# A nanobody against a Blastopirellula BON domain-containing protein

The starting design was a 122-residue nanobody that sat against a largely helical, hydrophobic face of its target, a BON domain-containing protein from Blastopirellula. All structures and binding effects here were computed, and none was measured.

Target sequence: MSAADRCLELANRVRHALELLGYPDLNHISCEASSTDEITLRGSTNSLYLRQAAHAVAQHVPGVQKVRNRIVVLDSAQPAV

Starting nanobody: QVQLQESGGGLVQAGGSLRLSCAASGTNFRIIATGWYRQAPGKERELVAGILSNGLTHYADSVKGRFTISRDNAKNTVYLQMNSLKPEDTAVYYCAVLASDRDAPGGLYRYWGQGTQVTVSS

The predicted pose of the binder on its target:
Amino acid sequence: MSAADRCLELANRVRHALELLGYPDLNHISCEASSTDEITLRGSTNSLYLRQAAHAVAQHVPGVQKVRNRIVVLDSAQPAV
Amino acid sequence: QVQLQESGGGLVQAGGSLRLSCAASGTNFRIIATGWYRQAPGKERELVAGILSNGLTHYADSVKGRFTISRDNAKNTVYLQMNSLKPEDTAVYYCAVLASDRDAPGGLYRYWGQGTQVTVSS
């Protein structure tokens, strides 16, 4: 199995784990494997909670050794998480 | 595996308070996130509040300012303090956790409690 195939498989596992959280706003977060054991998360959210939840989930997926969290938290007038 | 037990539900008059508890037990697990959900008759289950292992919290707009989620790590228990209760808060409340098994290269699992009824009368 190629390194590219291993990267895709890792990214798919992370995407499934994010779905387990059950927050629809995370369905728009992209996850890419930058190596066979490193995941980069990208996208935007209005919640620090959701950014940190995505990070915590990704780092607990089997095979992930490092998470780069590039999710941007958008400024909001609401006093949220 | 993780087993969850909710408690603290009941009947209360509008304006009153209740405190729900969700006690987690089991072996070889690490809880990543805990959430409280509720389901009223004829409606879909909705997230009410969540707490991450690092302490960050999240609330549905309908309960902000009235409900507080908290955690006691020594007891493996998460609480939902519900103040200023309204009849529309009437529902079965469920806790759920997302947890991992540290001893196996297994995945993440979401575990649900069996629910506790909260009824708010006018």

Numbering runs sequentially along each chain, without an antibody scheme. In the binder's CDR2, L52 lay against target Y49, Q52 and A53, L56 against target L48, Y49 and Q52, and H58 against target Y49. CDR1's I32 covered target A56 and H60, and framework L47 met target Y23. In CDR3, L98 rested on target L20 and L21, while R110 hydrogen-bonded to the backbone of that L20.

Each mutant was built from and compared with the best design so far, called the template.

## CDR2 and the helix facing it

In the G50L mutant, the binder's predicted hold on the target was weaker. The CDR2 glycine had only grazed target Y23 and Y49, and with leucine there the complex could not be modelled reliably. A glycine beside two aromatic rings may be leaving room that they need.

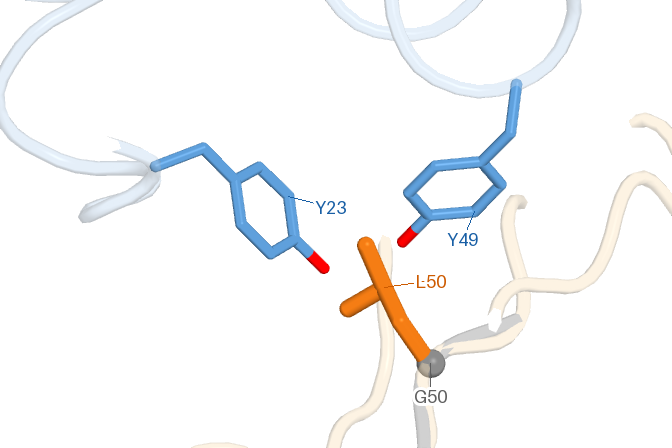
G50L laid onto the template's pose near target Y23 and Y49, with the old side chain gray, the new one orange and target residues blue. Here and below, any dashes link polar atoms that lie close in one sampled model; the text follows the consensus of the predictions, so the two can differ.

Our calculations indicated that L52R, S100Y and L108W together strongly disfavored complex formation. No dependable binding arrangement emerged. Arginine put a charge where leucine had fitted against target Y49, Q52 and A53. The aromatics added bulk where S100 had brushed target H60 and L108 had skimmed target A17, L20, V57, H60 and V61. Any of these edits could have contributed.

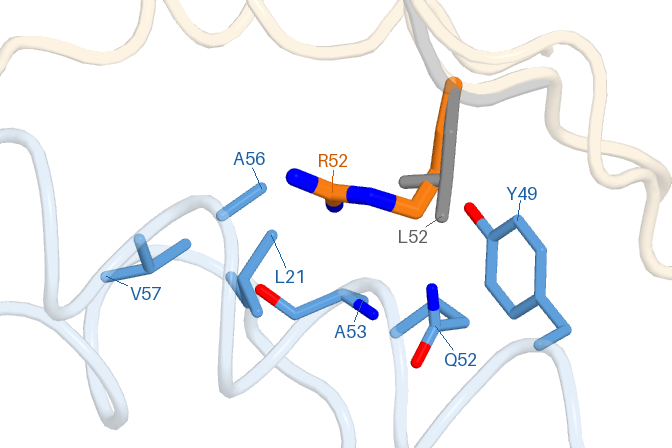
L52R laid onto the template's pose, with target Y49, Q52, A53 and their neighbors.

With R30I, L52F and T57S, the complex was expected to be less stable. Binder R30 and T57 had been marginal, lightly touching target H60 and Y49 respectively, so the larger ring at the well-packed position 52 was the natural suspect. The mutant's placement was too uncertain to confirm that.

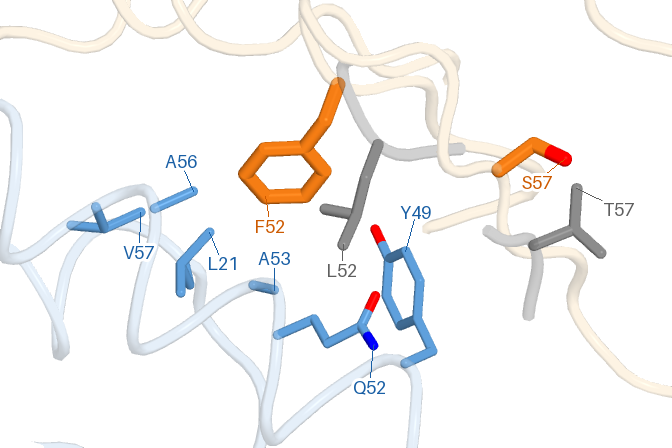
L52F and T57S near target Y49, Q52, A53 and A56.

The mutant carrying G50I, L52I and R110Y had a far weaker predicted hold. It filled the space at the glycine, moved the branch point of side chain 52 toward the backbone, and removed the arginine that had bonded to target L20. Without a trustworthy model of the complex, these effects could not be separated.

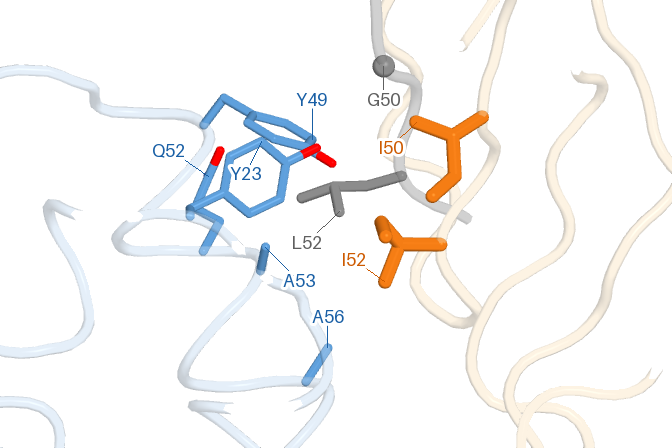
L52I and G50I near target Y23, Y49, Q52 and A53.

The calculations indicated that L52Y, P105L and L108V worked heavily against complex formation. Again the binder found no convincing position. Tyrosine may have been too large beside target A53, but the mutant also shortened side chain 108 and lost a proline near target P62 that could have shaped CDR3. The template remained the starting design.

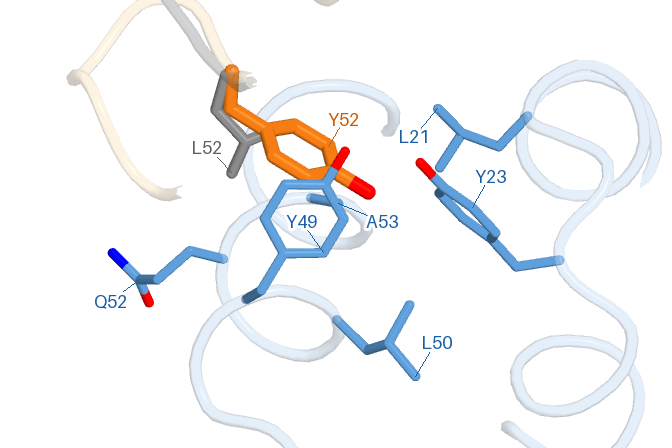
L52Y laid onto the template's pose near target L21, Y23, Y49, Q52 and A53.

## CDR3 and the hydrophobic patch between the helices

With R110K, the complex was predicted to be more stable. Arginine had hydrogen-bonded to the backbone of target L20, whereas lysine lay against L20 and bonded to the backbone of target L21. Backbone carbonyls at the end of a helix are good partners for a positive group, and the slimmer lysine may have reached them while making better use of its hydrocarbon stem. R110K was carried forward into the template.

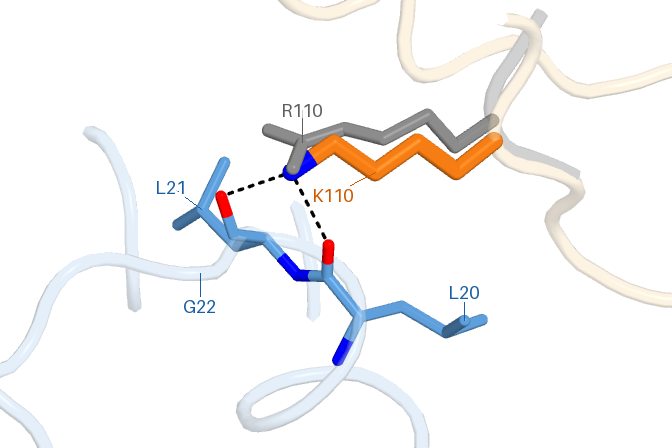
R110K beside target L20, L21 and G22.

In the L108N mutant, the computed hold on the target was much weaker. In the new template, L108 had settled against target V57, H60 and V61. Asparagine gave up those contacts and met only target A17. A polar amide was probably a poor cover for the valines, since burying it costs hydrogen bonds to water.

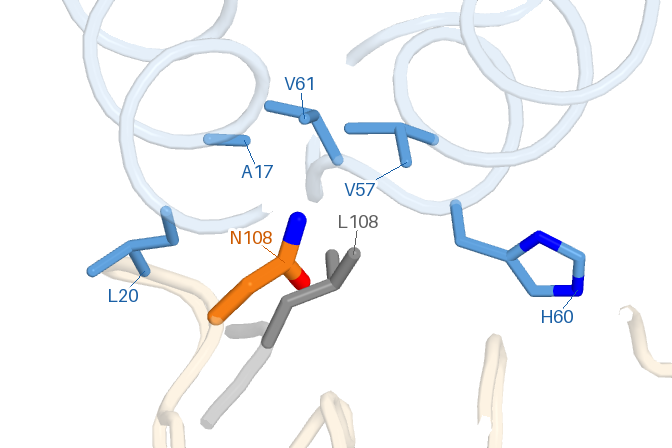
L108N among target A17, L20, V57, H60 and V61.

Our calculations indicated that L108W alone also strongly disfavored the complex. Tryptophan contacted target A17 and L20 in place of V57, H60 and V61, and binder I32 lost its contact with target A56. Hydrophobicity was apparently not enough: the site seemed to need a side chain compact enough to sit against the valines.

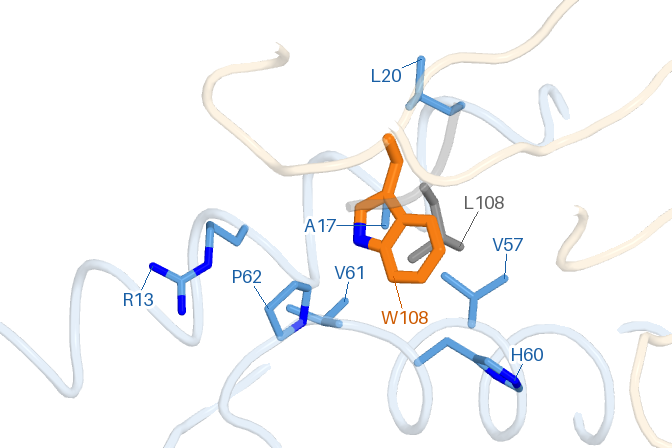
L108W with target A17, L20, V57, H60, V61 and nearby residues.

Given L98W, the complex was expected to be less stable. Leucine had rested on target L20 and L21. Tryptophan kept L20 and reached target A17 and V57, but let go of L21. Its wider reach did not pay, perhaps because a flat, rigid ring fitted the leucine pair less closely.

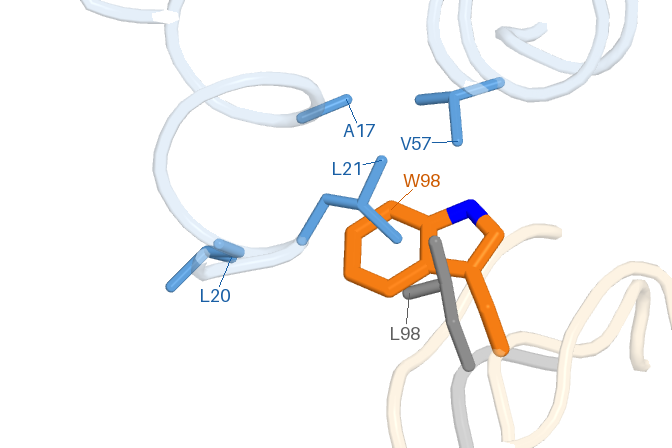
L98W among target A17, L20, L21 and V57.

In the mutant with L52T, L56I and L108F, the predicted hold was far weaker. All three leucines had made hydrophobic contacts, L52 and L56 around target Y49 and Q52, and L108 at target V57, H60 and V61. No reliable complex was obtained, so the loss could not be assigned to one replacement.

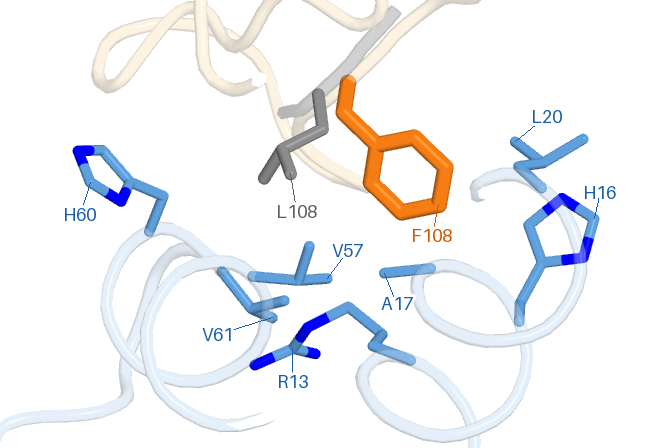
L108F near target A17, L20, V57, H60 and V61.

## Around the target's Y49 and H60

The calculations indicated that H58W was roughly neutral toward complex formation. Histidine and tryptophan both leaned on target Y49, and the larger ring found no new partner. The position evidently had room for bulk but gained little from it, and the edit was not kept.

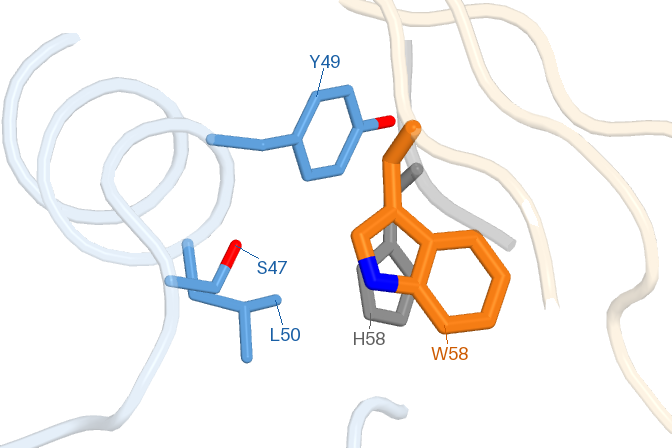
H58W beside target S47, Y49 and L50.

With L52A, N54P and L108T, the complex was predicted to be much less stable. The mutant could not be placed with confidence. Alanine and threonine removed hydrophobic surface from two contact sites, while proline constrained the CDR2 backbone where N54 had just reached target Q52. Each was a plausible cost.

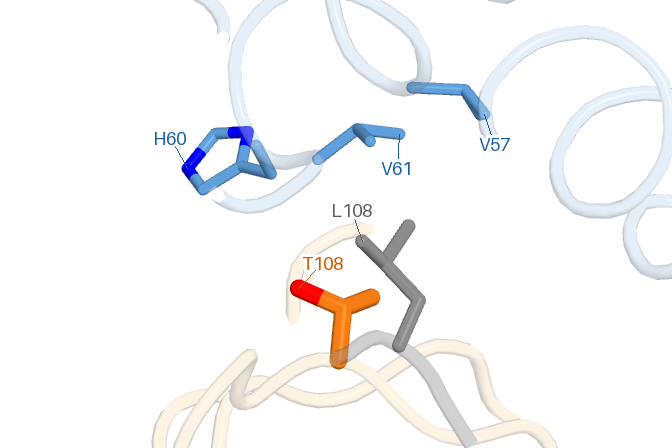
L108T laid onto the template's pose near target V57, H60 and V61.

In the L52F mutant, the modelled hold on the target was weaker. Leucine had contacted target Y49, Q52 and A53, whereas phenylalanine kept A53 but otherwise met target L21, A56 and V57. The binder shifted, and its I32 came away from target A56. With the edit now isolated, it appeared that the ring could be accommodated only by disturbing the surrounding fit.

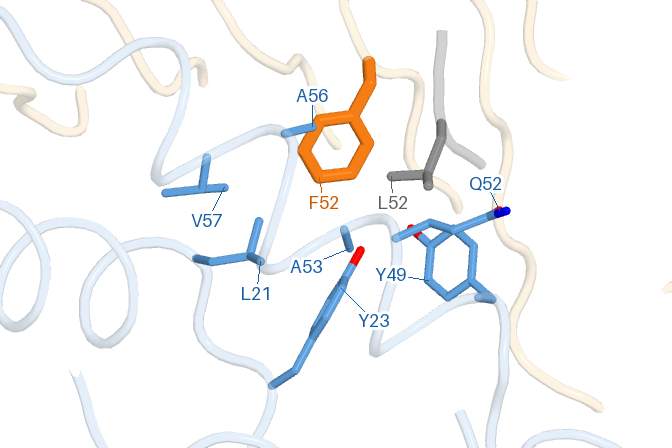
L52F with target L21, Y49, Q52, A53, A56 and V57.

Our calculations indicated that R30N made little difference to complex formation. The CDR1 arginine had been in only fleeting contact with target H60, and asparagine had no consistent partner. There seemed to be little to lose here, and the template kept R30.

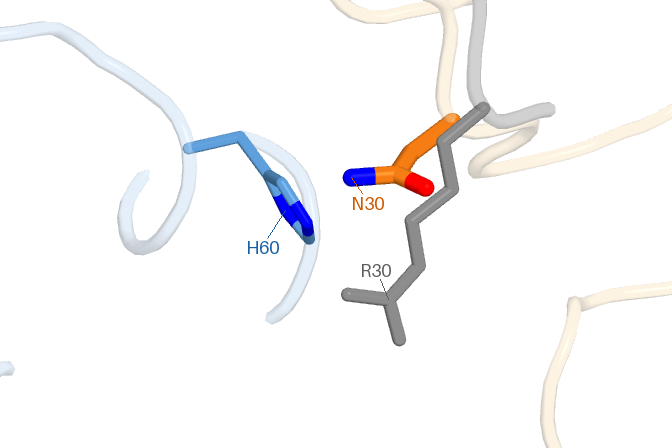
R30N near target H60.

With H58D, the complex was expected to be more stable. Aspartate lay against target Y49 as histidine had, but the backbone of binder I51 gained a hydrogen bond to that tyrosine. The shorter side chain may have let Y49 settle against CDR2, although the contacts did not reveal whether the charge mattered. H58D joined R110K in the template.

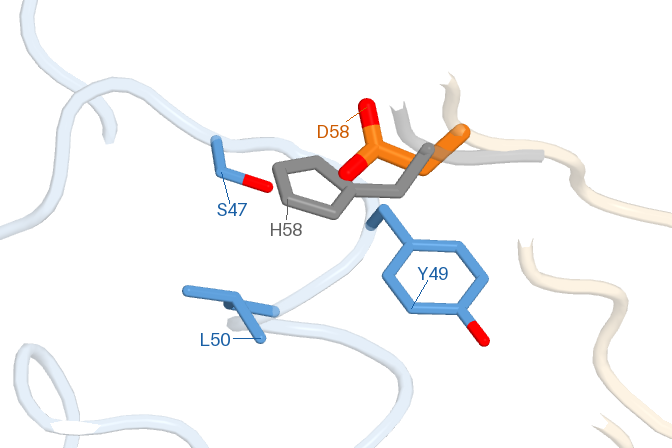
H58D beside target S47, Y49 and L50.

## Across the CDR loops

In the mutant with R30K, L52R and L98V, the predicted hold was far weaker. Binder R30 had hydrogen-bonded to target H60 in this template, and lysine hardly reached it. R52 kept leucine's partners but brought a charge among them, and V98 retained target L20 and L21 while falling short of V57. The hydrogen bonds from binder I51 to target Y49 and from binder K110 to target L21 also disappeared. The loosening was widespread and could not be pinned on one edit.

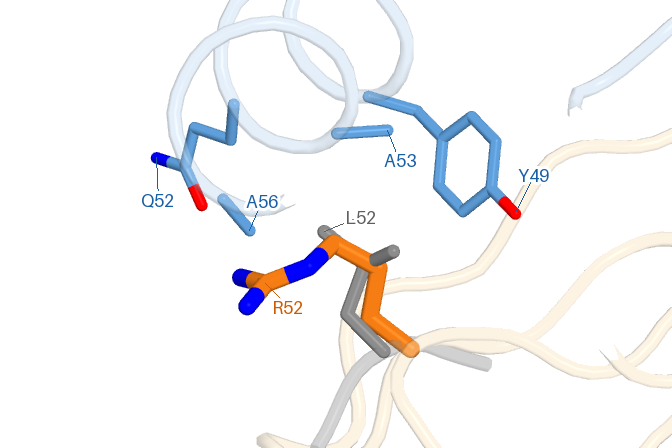
L52R against target Y49, Q52, A53 and A56.

The calculations indicated that F29S, S100L and L108I together favored complex formation. Position 29 had no lasting target contact before or after. Where S100 had brushed target H60, leucine reached target P62. I108 kept the contacts L108 had with target H60 and V61 and added A17, while binder I32 gained target V57. Broader aliphatic coverage was a reasonable explanation, though no edit was tested alone. All three entered the template.

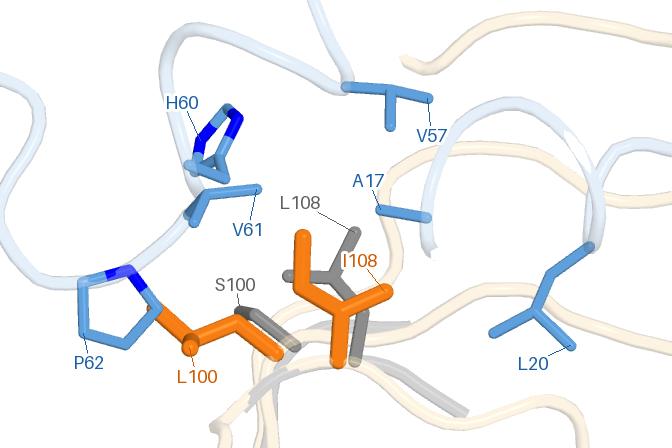
L108I and S100L with target A17, H60, V61, P62 and their neighbors.

Given D58Q, the complex was predicted to be less stable. Glutamine stayed against target Y49 and added a hydrogen bond to target S47, and binder R30 bonded to target H60. However, binder I51 lost its backbone bond to Y49, and framework Y37 lost the bond it had by then formed to the backbone of target L21. The lost bonds seemed to matter more than the new ones, so D58 stayed.

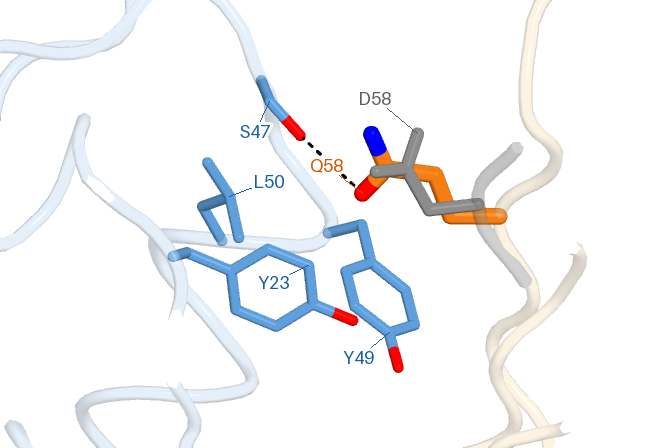
D58Q near target Y23, S47, Y49 and L50.

In the L98Q mutant, the computed hold on the target was much weaker. Glutamine still touched target L20 and L21 and hydrogen-bonded to the backbone of target A17 and L21. But it lost leucine's contact with target V57, and the bond from binder I51 to target Y49 went too. The new hydrogen bonds probably could not repay the cost of burying an amide in a hydrophobic patch.

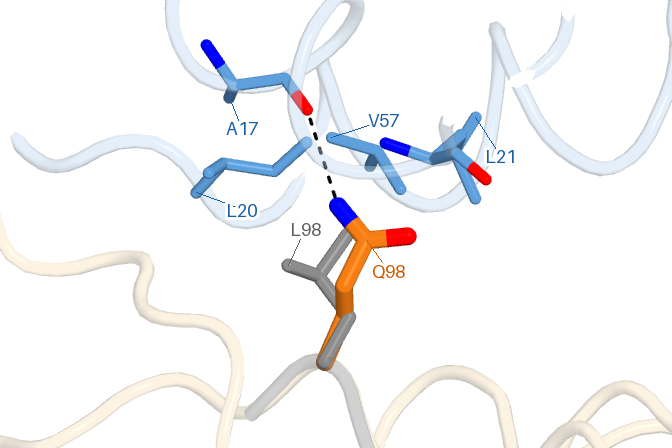
L98Q among target A17, L20, L21 and V57.

## The interface as a whole

The best design carried F29S, H58D, S100L, L108I and R110K. Its predicted binding was far better than that of the starting design, and its interface was modelled with confidence.

Final nanobody: QVQLQESGGGLVQAGGSLRLSCAASGTNSRIIATGWYRQAPGKERELVAGILSNGLTDYADSVKGRFTISRDNAKNTVYLQMNSLKPEDTAVYYCAVLALDRDAPGGIYKYWGQGTQVTVSS

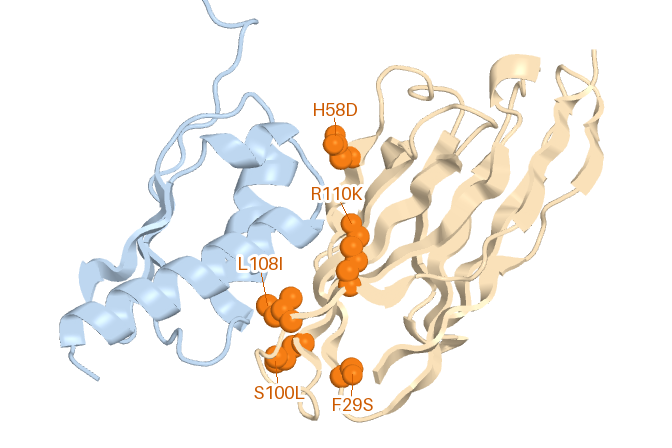
The final complex, with the target pale blue, the binder pale orange and the side chains that differ from the start as orange spheres.

The predictions favored medium-sized aliphatic side chains over this target's hydrophobic face: binder L52 at target Y49, Q52 and A53, L98 at target L20, L21 and V57, and leucine or isoleucine at 108 by target H60 and V61. Binder L100 reached target P62, although its separate worth was unknown. Binder I32, L47 and L56 supplied further packing but were never varied alone.

Among polar contacts, the predictions favored lysine at binder 110, by the backbone of target L20 and L21, and aspartate at binder 58, which came with the bond from the binder's I51 backbone to target Y49. They argued against large aromatics at binder 52, 98 and 108, amides at 98 and 108, and bulky replacements for G50, and they did not favor extra hydrogen bonds gained at the expense of the existing fit.